# Mutating a minibinder against Membrane-bound protein

The target is Membrane-bound protein, or possibly one domain of it: MQTKVTDYIEAIIAAKLANDGKTLMHLRDGAKGEVVDLYDVAEAIFDVTNDIIIHIDTSQAINEARLRLIVDKLSEDTQLDIYDAFDARGDELFK

The starting binder is: SEKPRILNIIEIFFAARKDNIELKKVFRRFHEVGKTANSLEDVKELVRLIDRMDELITLIFAPIDEVERLEAQF

Predicted starting complex, target first:
């Protein structure tokens, strides 16, 4: 029972990440009329989603660093113009 | 020059940071609903929150294609 619930929620998250609409439809239909231990569902989803959020944070940092390397190849005047455009916003994309 | 394009890509990165902040809020709501869930209606709400997280994840990764195109020019 517990492993079924955990597997079900992992399958939903996996189908969402893969953009698999057919699998999502089957999984959502399977929830109708079933008794589900929703606490185990929430804990499994939290664990998997927390790992996804960590991966997203890492991916954002990597891709921001890639953009910084591109900006570093521009002329010094262009680099200064870019950095000046963002000073007033308080965001530090290139920190 | 490339400056207007690069500024636009930077704006897309700021939007992705904002979407990531929202994703974390939706994630916390998802966990809260899951802790107290005791009905099929609660499972439906969990699925709606998963749908919202999927939408946000898609938006967060949008800048990658633009960085890859820009990298190919250098």
């Amino acid at each position: 029972m517990q492993t079924k619930v955990t597997d079900y929620i992992e399958a939903i998250i996996a189908a969402k990440l893969a953009n698999d609409g057919k699998t999502l439809m089957h999984l959502r239909d399977g929830a109708k009329g079933e008794v589900v231990d929703l606490y185990d569902v929430a804990e499994a989803i939290f664990d998997v989603t927390n790992d996804i959020i960590i991966h997203i944070d890492t991916s954002q940092a990597i891709n921001e660093a890639r953009l910084r390397l591109i900006v570093d190849k521009l002329s010094e005047d262009t680099q200064l113009d870019i950095y000046d455009a963002f000073d007033a916003r308080g965001d530090e994309l290139f920190k | 020059s490339e400056k207007p394009r690069i500024l636009n890509i930077i704006e897309i990165f700021f939007a992705a940071r904002k979407d990531n902040i929202e994703l974390k809020k939706v994630f916390r709501r998802f966990h809260e609903v899951g802790k107290t869930a005791n009905s099929l209606e609660d499972v439906k709400e969990l699925v709606r929150l998963i749908d919202r997280m999927d939408e946000l994840i898609t938006l967060i990764f949008a800048p990658i294609d633009e960085v890859e195109r820009l990298e190919a020019q250098f």

All structures and binding changes here are computed predictions, not measurements.

## Trial 1: Tyrosine for Phe13, histidine for Ile64

With tyrosine in place of the binder's Phe13 and histidine in place of its Ile64, predicted binding is stronger. On the first helix, Tyr13 keeps the old ring's packing against target Asn63, Glu64 and Leu67 and adds a hydrogen bond to Glu64. On the second, Ile64 rests against target Asn63, whereas histidine only grazes Asn63 and Ser59. This trial alone cannot separate the two mutations, and both enter the parent sequence, on which the next variant is built.

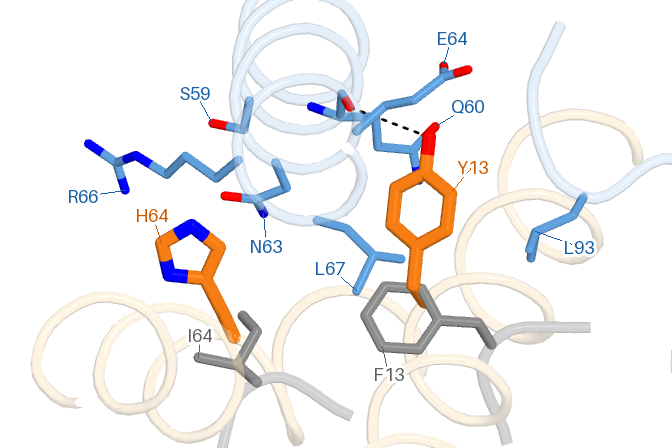
Tyr13 and His64 (orange) replace phenylalanine and isoleucine (gray), with target Ser59, Asn63, Glu64 and Leu67 in blue. In every panel, a dashed line is a polar contact in that particular model; some don't hold up in repeat predictions, and the text doesn't count them.

## Trial 2: Arginine for Lys3

Arginine in place of Lys3 leaves predicted affinity about the same. At the start of the first helix, either residue lies against target Thr78 and forms a salt bridge with Asp81, so the two positive side chains appear interchangeable. Lys3 stays.

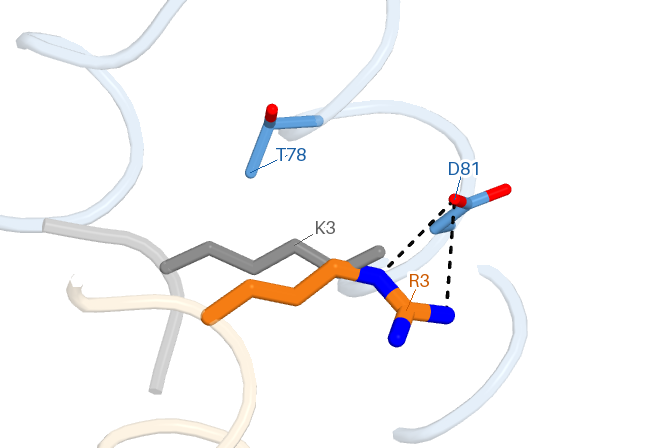
Arginine replaces Lys3 beside target Thr78 and Asp81.

## Trial 3: Lysine for Arg17

Lysine in place of Arg17 is predicted to make little difference. From the first helix, arginine hydrogen-bonds to the backbone of target Glu92 and Leu93. Lysine instead leans on Leu93 and pairs its charge with target Glu64, apparently an even trade. Arg17 is retained.

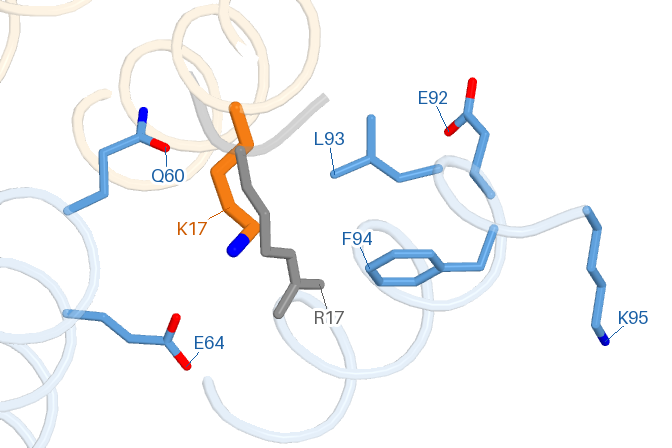
Lysine replaces Arg17 near target Glu64, Glu92 and Leu93.

## Trial 4: Isoleucine for His64

Isoleucine in place of His64 ranks higher and joins the parent sequence. The contacts do not explain why: histidine brushes target Ser59 and Asn63, isoleucine brushes only Asn63, and binder Asn20 loses its packing against target Gln60. Tyr13 is now the only difference from the start, so it earns the credit for the predicted gain in the first trial.

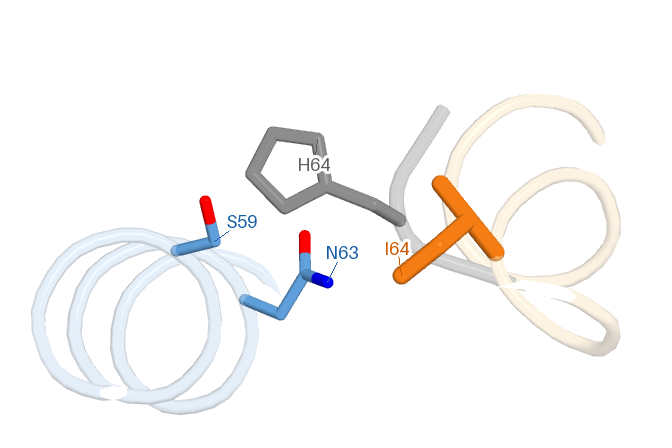
Isoleucine replaces His64 near target Ser59 and Asn63.

## Trial 5: Arginine for Phe74

Predicted binding is far weaker with arginine in place of Phe74, and the mutation is dropped. Phenylalanine, the binder's last residue, sits against target Ile70, Lys73 and Leu74, while arginine finds no lasting partner. The binder shifts, separating its Ile6 from target Ile82 and its Tyr13 from target Gln60. A charged group probably suits this largely nonpolar patch poorly.

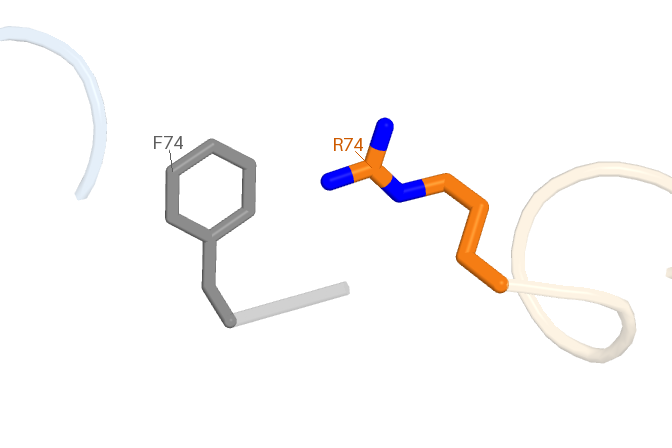
Arginine replaces Phe74, with the old binder superimposed on the new pose.

## Trial 6: Glutamate for Ile21

Glutamate in place of Ile21 is expected to hurt. On the first helix, isoleucine just reaches target Leu93, and glutamate makes no consistent contact. Binder Tyr13 also gives up packing against target Asn63 and Leu67 while gaining Phe86. The cost may come from this rearrangement or from placing a charge near a leucine. Ile21 stays.

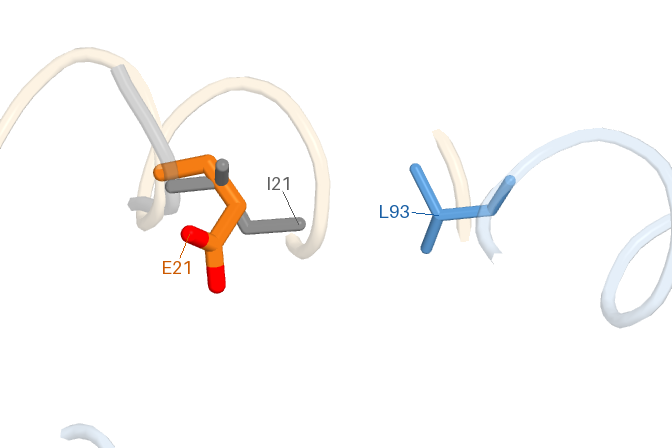
Glutamate replaces Ile21 near target Leu93.

## Trial 7: Leucine for Phe14, aspartate for Glu68

Leucine in place of Phe14, together with aspartate in place of Glu68, ranks level with the parent sequence. On the first helix, leucine keeps the ring's contacts with target Phe86 and Leu93 but exchanges Arg89 and Gly90 for Asp91. On the second, aspartate turns a glancing contact with target Arg66 into a salt bridge. The mutations could each be neutral or could cancel out, and neither is kept.

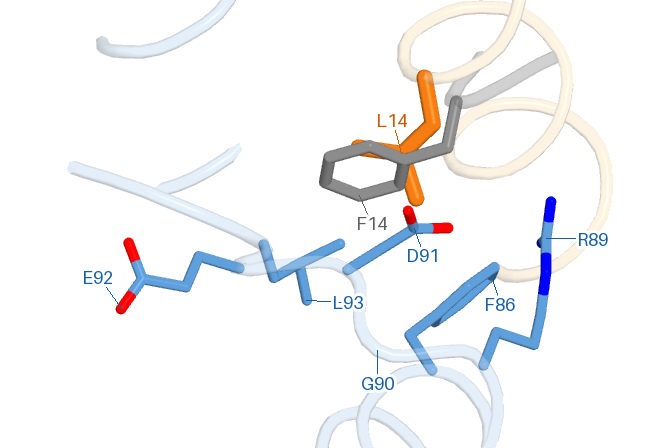
Leucine replaces Phe14 among target Phe86, Arg89, Asp91 and Leu93.

## Trial 8: Serine for Pro63

Predicted affinity is much higher with serine in place of Pro63, which is carried forward. Neither residue holds a contact with the target. Proline lacks the backbone hydrogen needed for helical hydrogen bonding, so serine may let the second helix settle into a better shape. Packing does change elsewhere: binder Ile6, Ile10 and Tyr13 gain target Ile70, Leu67 and Phe86, respectively, although binder Leu7 loses target Ile82 and Tyr13 loses target Leu67.

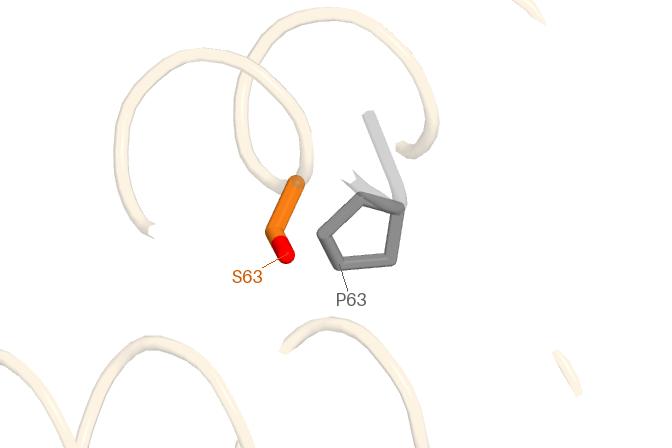
Serine replaces the binder's Pro63.

## Trial 9: Valine for Phe74

Valine in place of Phe74 is predicted to be tolerated, without gain. In this parent sequence the terminal ring meets only target Ile70, as valine does. Set beside the arginine result, this suggests that nonpolar character matters more here than an aromatic ring. Phe74 remains.

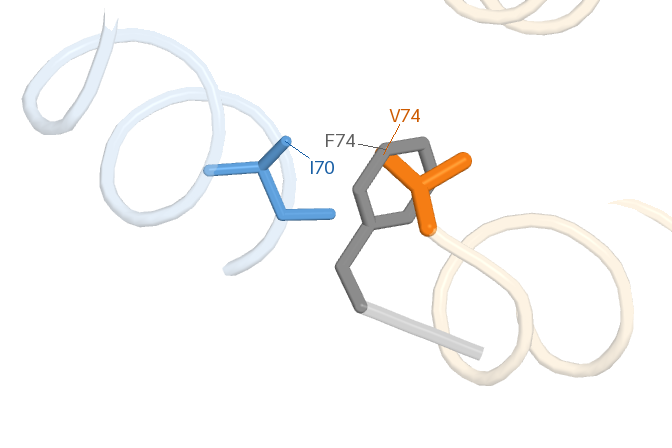
Valine replaces Phe74 beside target Ile70.

## Trial 10: Tyrosine for Phe27, valine for Ala37

Predicted binding holds steady with tyrosine in place of Phe27 and valine in place of Ala37. On the first helix, tyrosine preserves the packing against target Phe46, Thr49, Asn50 and Ile53, adding hydrogen bonds to Asn50 and the Phe46 backbone. In the loop, valine trades alanine's backbone hydrogen bond to target Tyr39 for contact with Leu38. The new hydrogen bonds may simply replace ones made to water. Neither mutation is adopted.

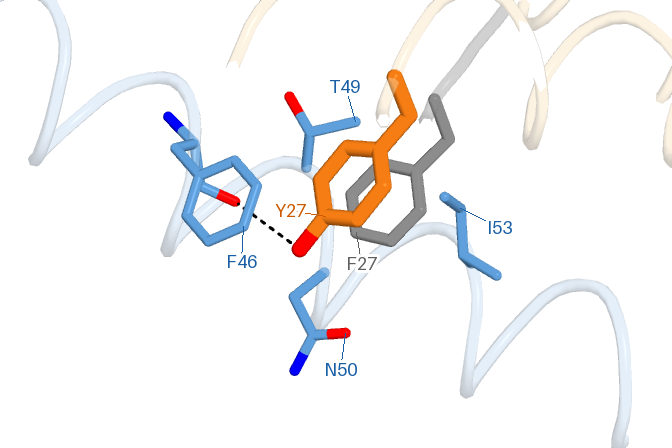
Tyrosine replaces Phe27 against target Phe46, Thr49, Asn50 and Ile53.

## Trial 11: Glutamate for Ile10

Glutamate in place of Ile10 is predicted to be severely damaging and is discarded. Isoleucine extends from the first helix to target Leu67 and Phe86. The variant cannot be placed reliably on the target, so its contacts are unknown. A likely cause is the cost of stripping water from a carboxylate between two hydrophobic side chains.

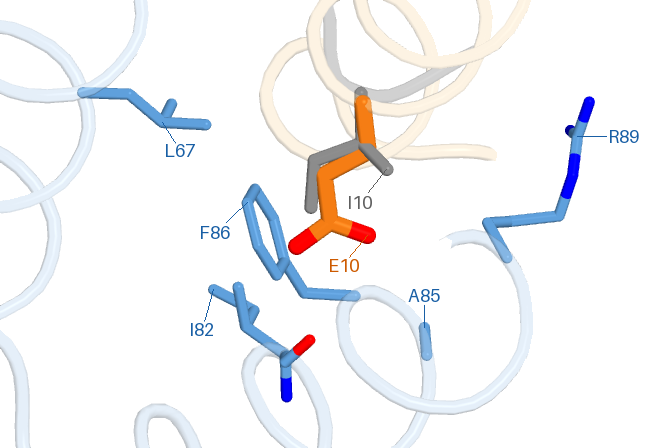
Glutamate replaces Ile10 near target Leu67 and Phe86, with the variant superimposed on the earlier pose.

## Trial 12: Lysine for Asn20

Lysine in place of Asn20 has little effect on predicted affinity. On the first helix, asparagine touches target Ile56 and hydrogen-bonds to Asp57 and Gln60. Lysine keeps these partners and makes a salt bridge with Asp57, but the backbone of binder Ala16 loses its hydrogen bond to target Gln60, perhaps offsetting any benefit. Asn20 stays.

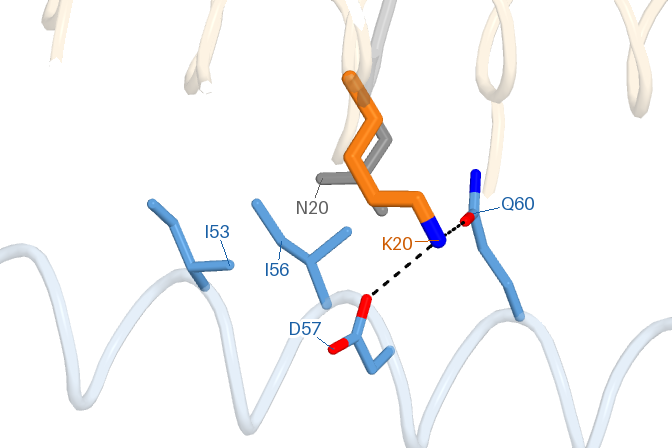
Lysine replaces Asn20 beside target Ile56, Asp57 and Gln60.

## Trial 13: Leucine for Tyr13 and Ile64

With leucine in place of both Tyr13 and Ile64, the design ranks far lower and is set aside. Leu13 still reaches target Gln60 and Glu64, but lacks tyrosine's hydrogen bond to Glu64 and its packing against Asn63 and Phe86. Binder Leu64 keeps target Gln60 while losing Ile56 and Ser59. Removing the ring is a plausible cause, though neither mutation is tested alone.

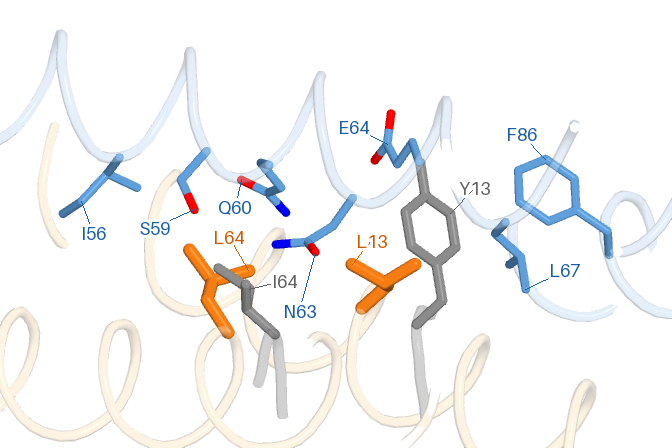
Leucines replace Tyr13 and Ile64 near target Ile56, Gln60, Glu64 and Phe86.

## Trial 14: Arginine for Ala37

Arginine in place of Ala37 is expected neither to help nor to hurt. This loop position switches from a backbone hydrogen bond with target Tyr39 to packing against it, and binder Leu46 also reaches that tyrosine. The loop seems to accept either arrangement, and Ala37 is retained.

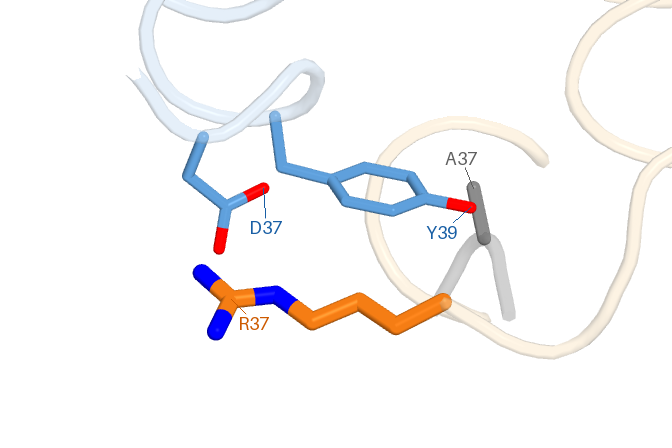
Arginine replaces Ala37 near target Asp37 and Tyr39, with the old binder superimposed on the new pose.

## Trial 15: Glutamine for Glu71

Predicted binding is essentially unchanged by glutamine in place of Glu71. Late in the second helix, glutamate lies against target Arg66 and Ile70 and hydrogen-bonds to the Leu67 backbone. Glutamine keeps Ile70 and bonds to the backbone of target Asn63 instead. The charge appears dispensable, but Glu71 stays.

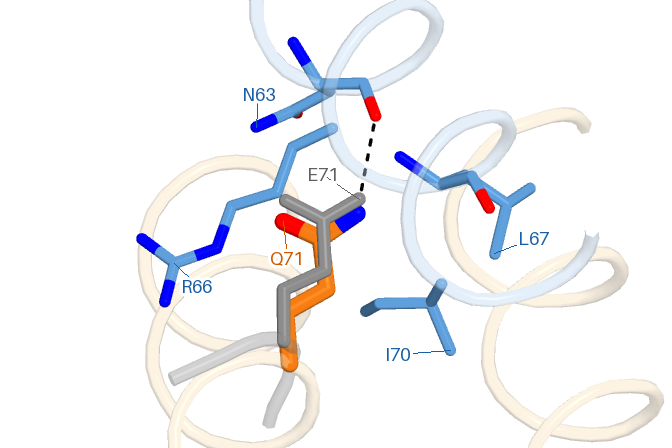
Glutamine replaces Glu71 near target Asn63, Arg66, Leu67 and Ile70.

## Trial 16: Leucine for Ile9

Leucine in place of Ile9 ranks alongside the parent sequence and is not kept. This first-helix position loses its contact with target Leu67, while binder Glu11 gains packing against target Arg89. The loss may be cheap because neighboring Ile10 also covers Leu67.

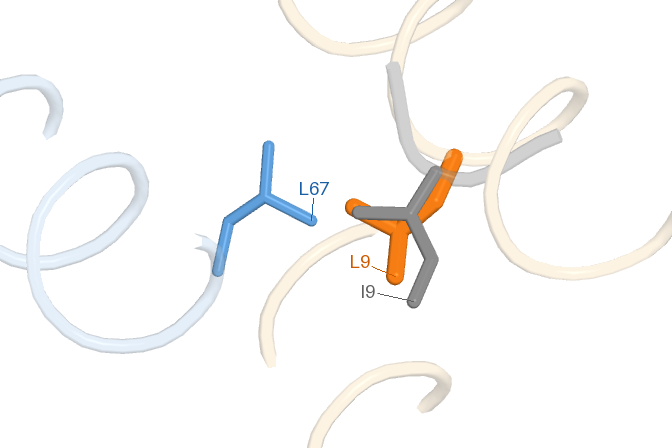
Leucine replaces Ile9 near target Leu67.

## Trial 17: Leucine for Ile60

With leucine in place of Ile60, predicted affinity is similar. Both reach from the second helix to target Ile56, and binder Glu71 picks up packing against target Leu67. These equally sized nonpolar side chains seem to do the same job despite their different branching. Ile60 remains.

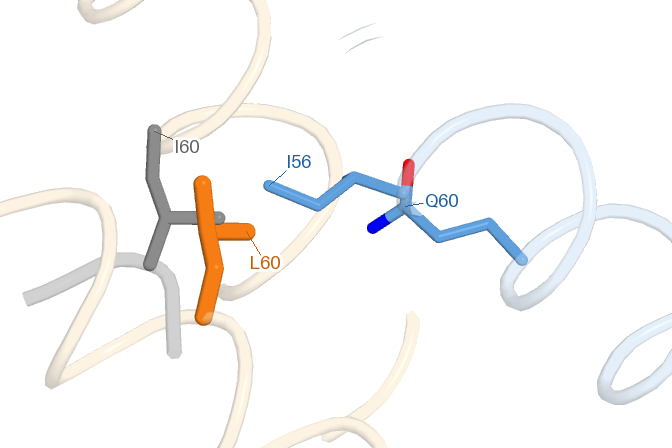
Leucine replaces Ile60 beside target Ile56 and Gln60.

## Trial 18: Asparagine for Ile64

Asparagine in place of Ile64 is predicted to be neutral, so isoleucine stays. Packing against target Ile56, Ser59 and Gln60 gives way to a hydrogen bond with Gln60 and another from the binder backbone to target Asn63. Polar contacts can apparently compensate here. Histidine's lower rank may therefore reflect its shape, or the earlier parent sequence, more than its polarity.

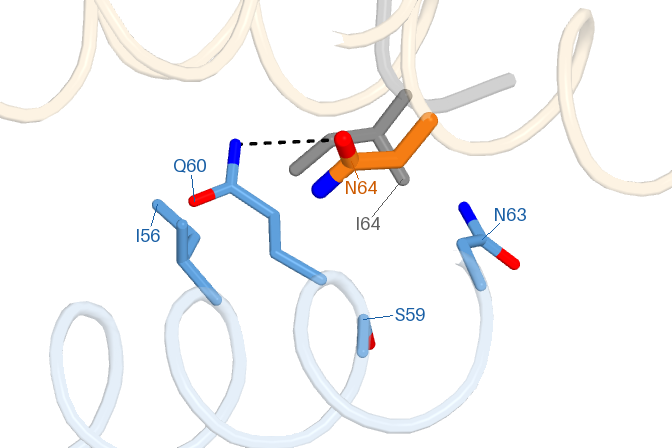
Asparagine replaces Ile64 near target Ile56, Ser59, Gln60 and Asn63.

## Trial 19: Lysine for Thr36

Lysine in place of Thr36 leaves predicted binding much as it is. At the end of the first helix, each residue only skims target Tyr39, probably too lightly for the choice to matter. Thr36 is retained.

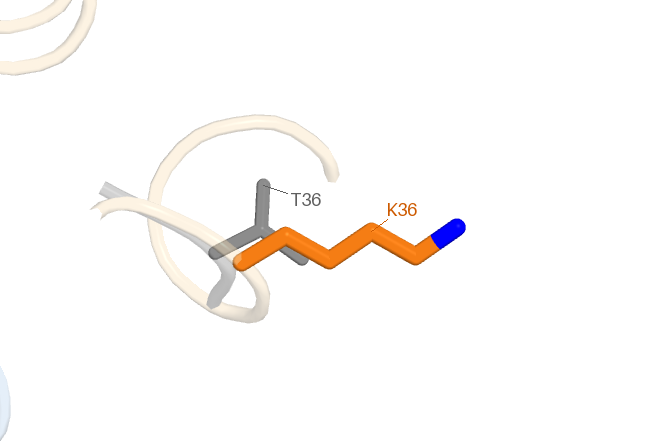
Lysine replaces the binder's Thr36.

## The resulting design

The best design carries tyrosine in place of Phe13 and serine in place of Pro63. Its predicted binding is far stronger than the starting binder's, and its interface is modelled with confidence.

Its sequence is: SEKPRILNIIEIYFAARKDNIELKKVFRRFHEVGKTANSLEDVKELVRLIDRMDELITLIFASIDEVERLEAQF

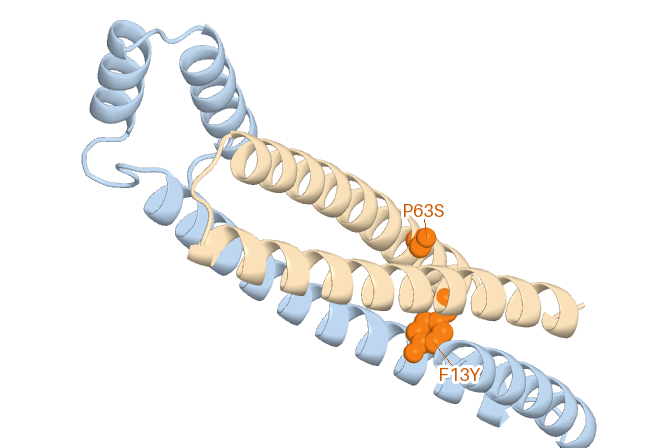
The final complex shows the target in pale blue and the binder in pale orange, with the Tyr13 and Ser63 side chains as orange spheres.

## What this target wants from a binder

The predictions favor a hydrophobic helical face edged with polar partners. Binder position 10 calls for a nonpolar side chain against target Leu67 and Phe86. Position 13 does best with tyrosine, which both packs and hydrogen-bonds to target Glu64. Nonpolar residues are also favored at binder position 21, beside target Leu93, and at position 74, where phenylalanine or valine covers target Ile70.

In the model, binder Phe14 extends this face over target Phe86 and Leu93, binder Phe27 and Phe30 meet target Phe46, and binder Ile60, Phe61 and Ile64 gather around target Ile56. Binder Lys3, Glu11, Lys24 and Glu68 pair with target Asp81, Arg89, Asp57 and Arg66, respectively, although variants offering new salt bridges bring no predicted gain.

The predictions argue against glutamate at binder positions 10 and 21, arginine at 74, histidine at 64, and leucines at 13 and 64 together. They also strongly favor serine over proline at position 63 within the second helix, even though that residue makes no lasting contact with the target.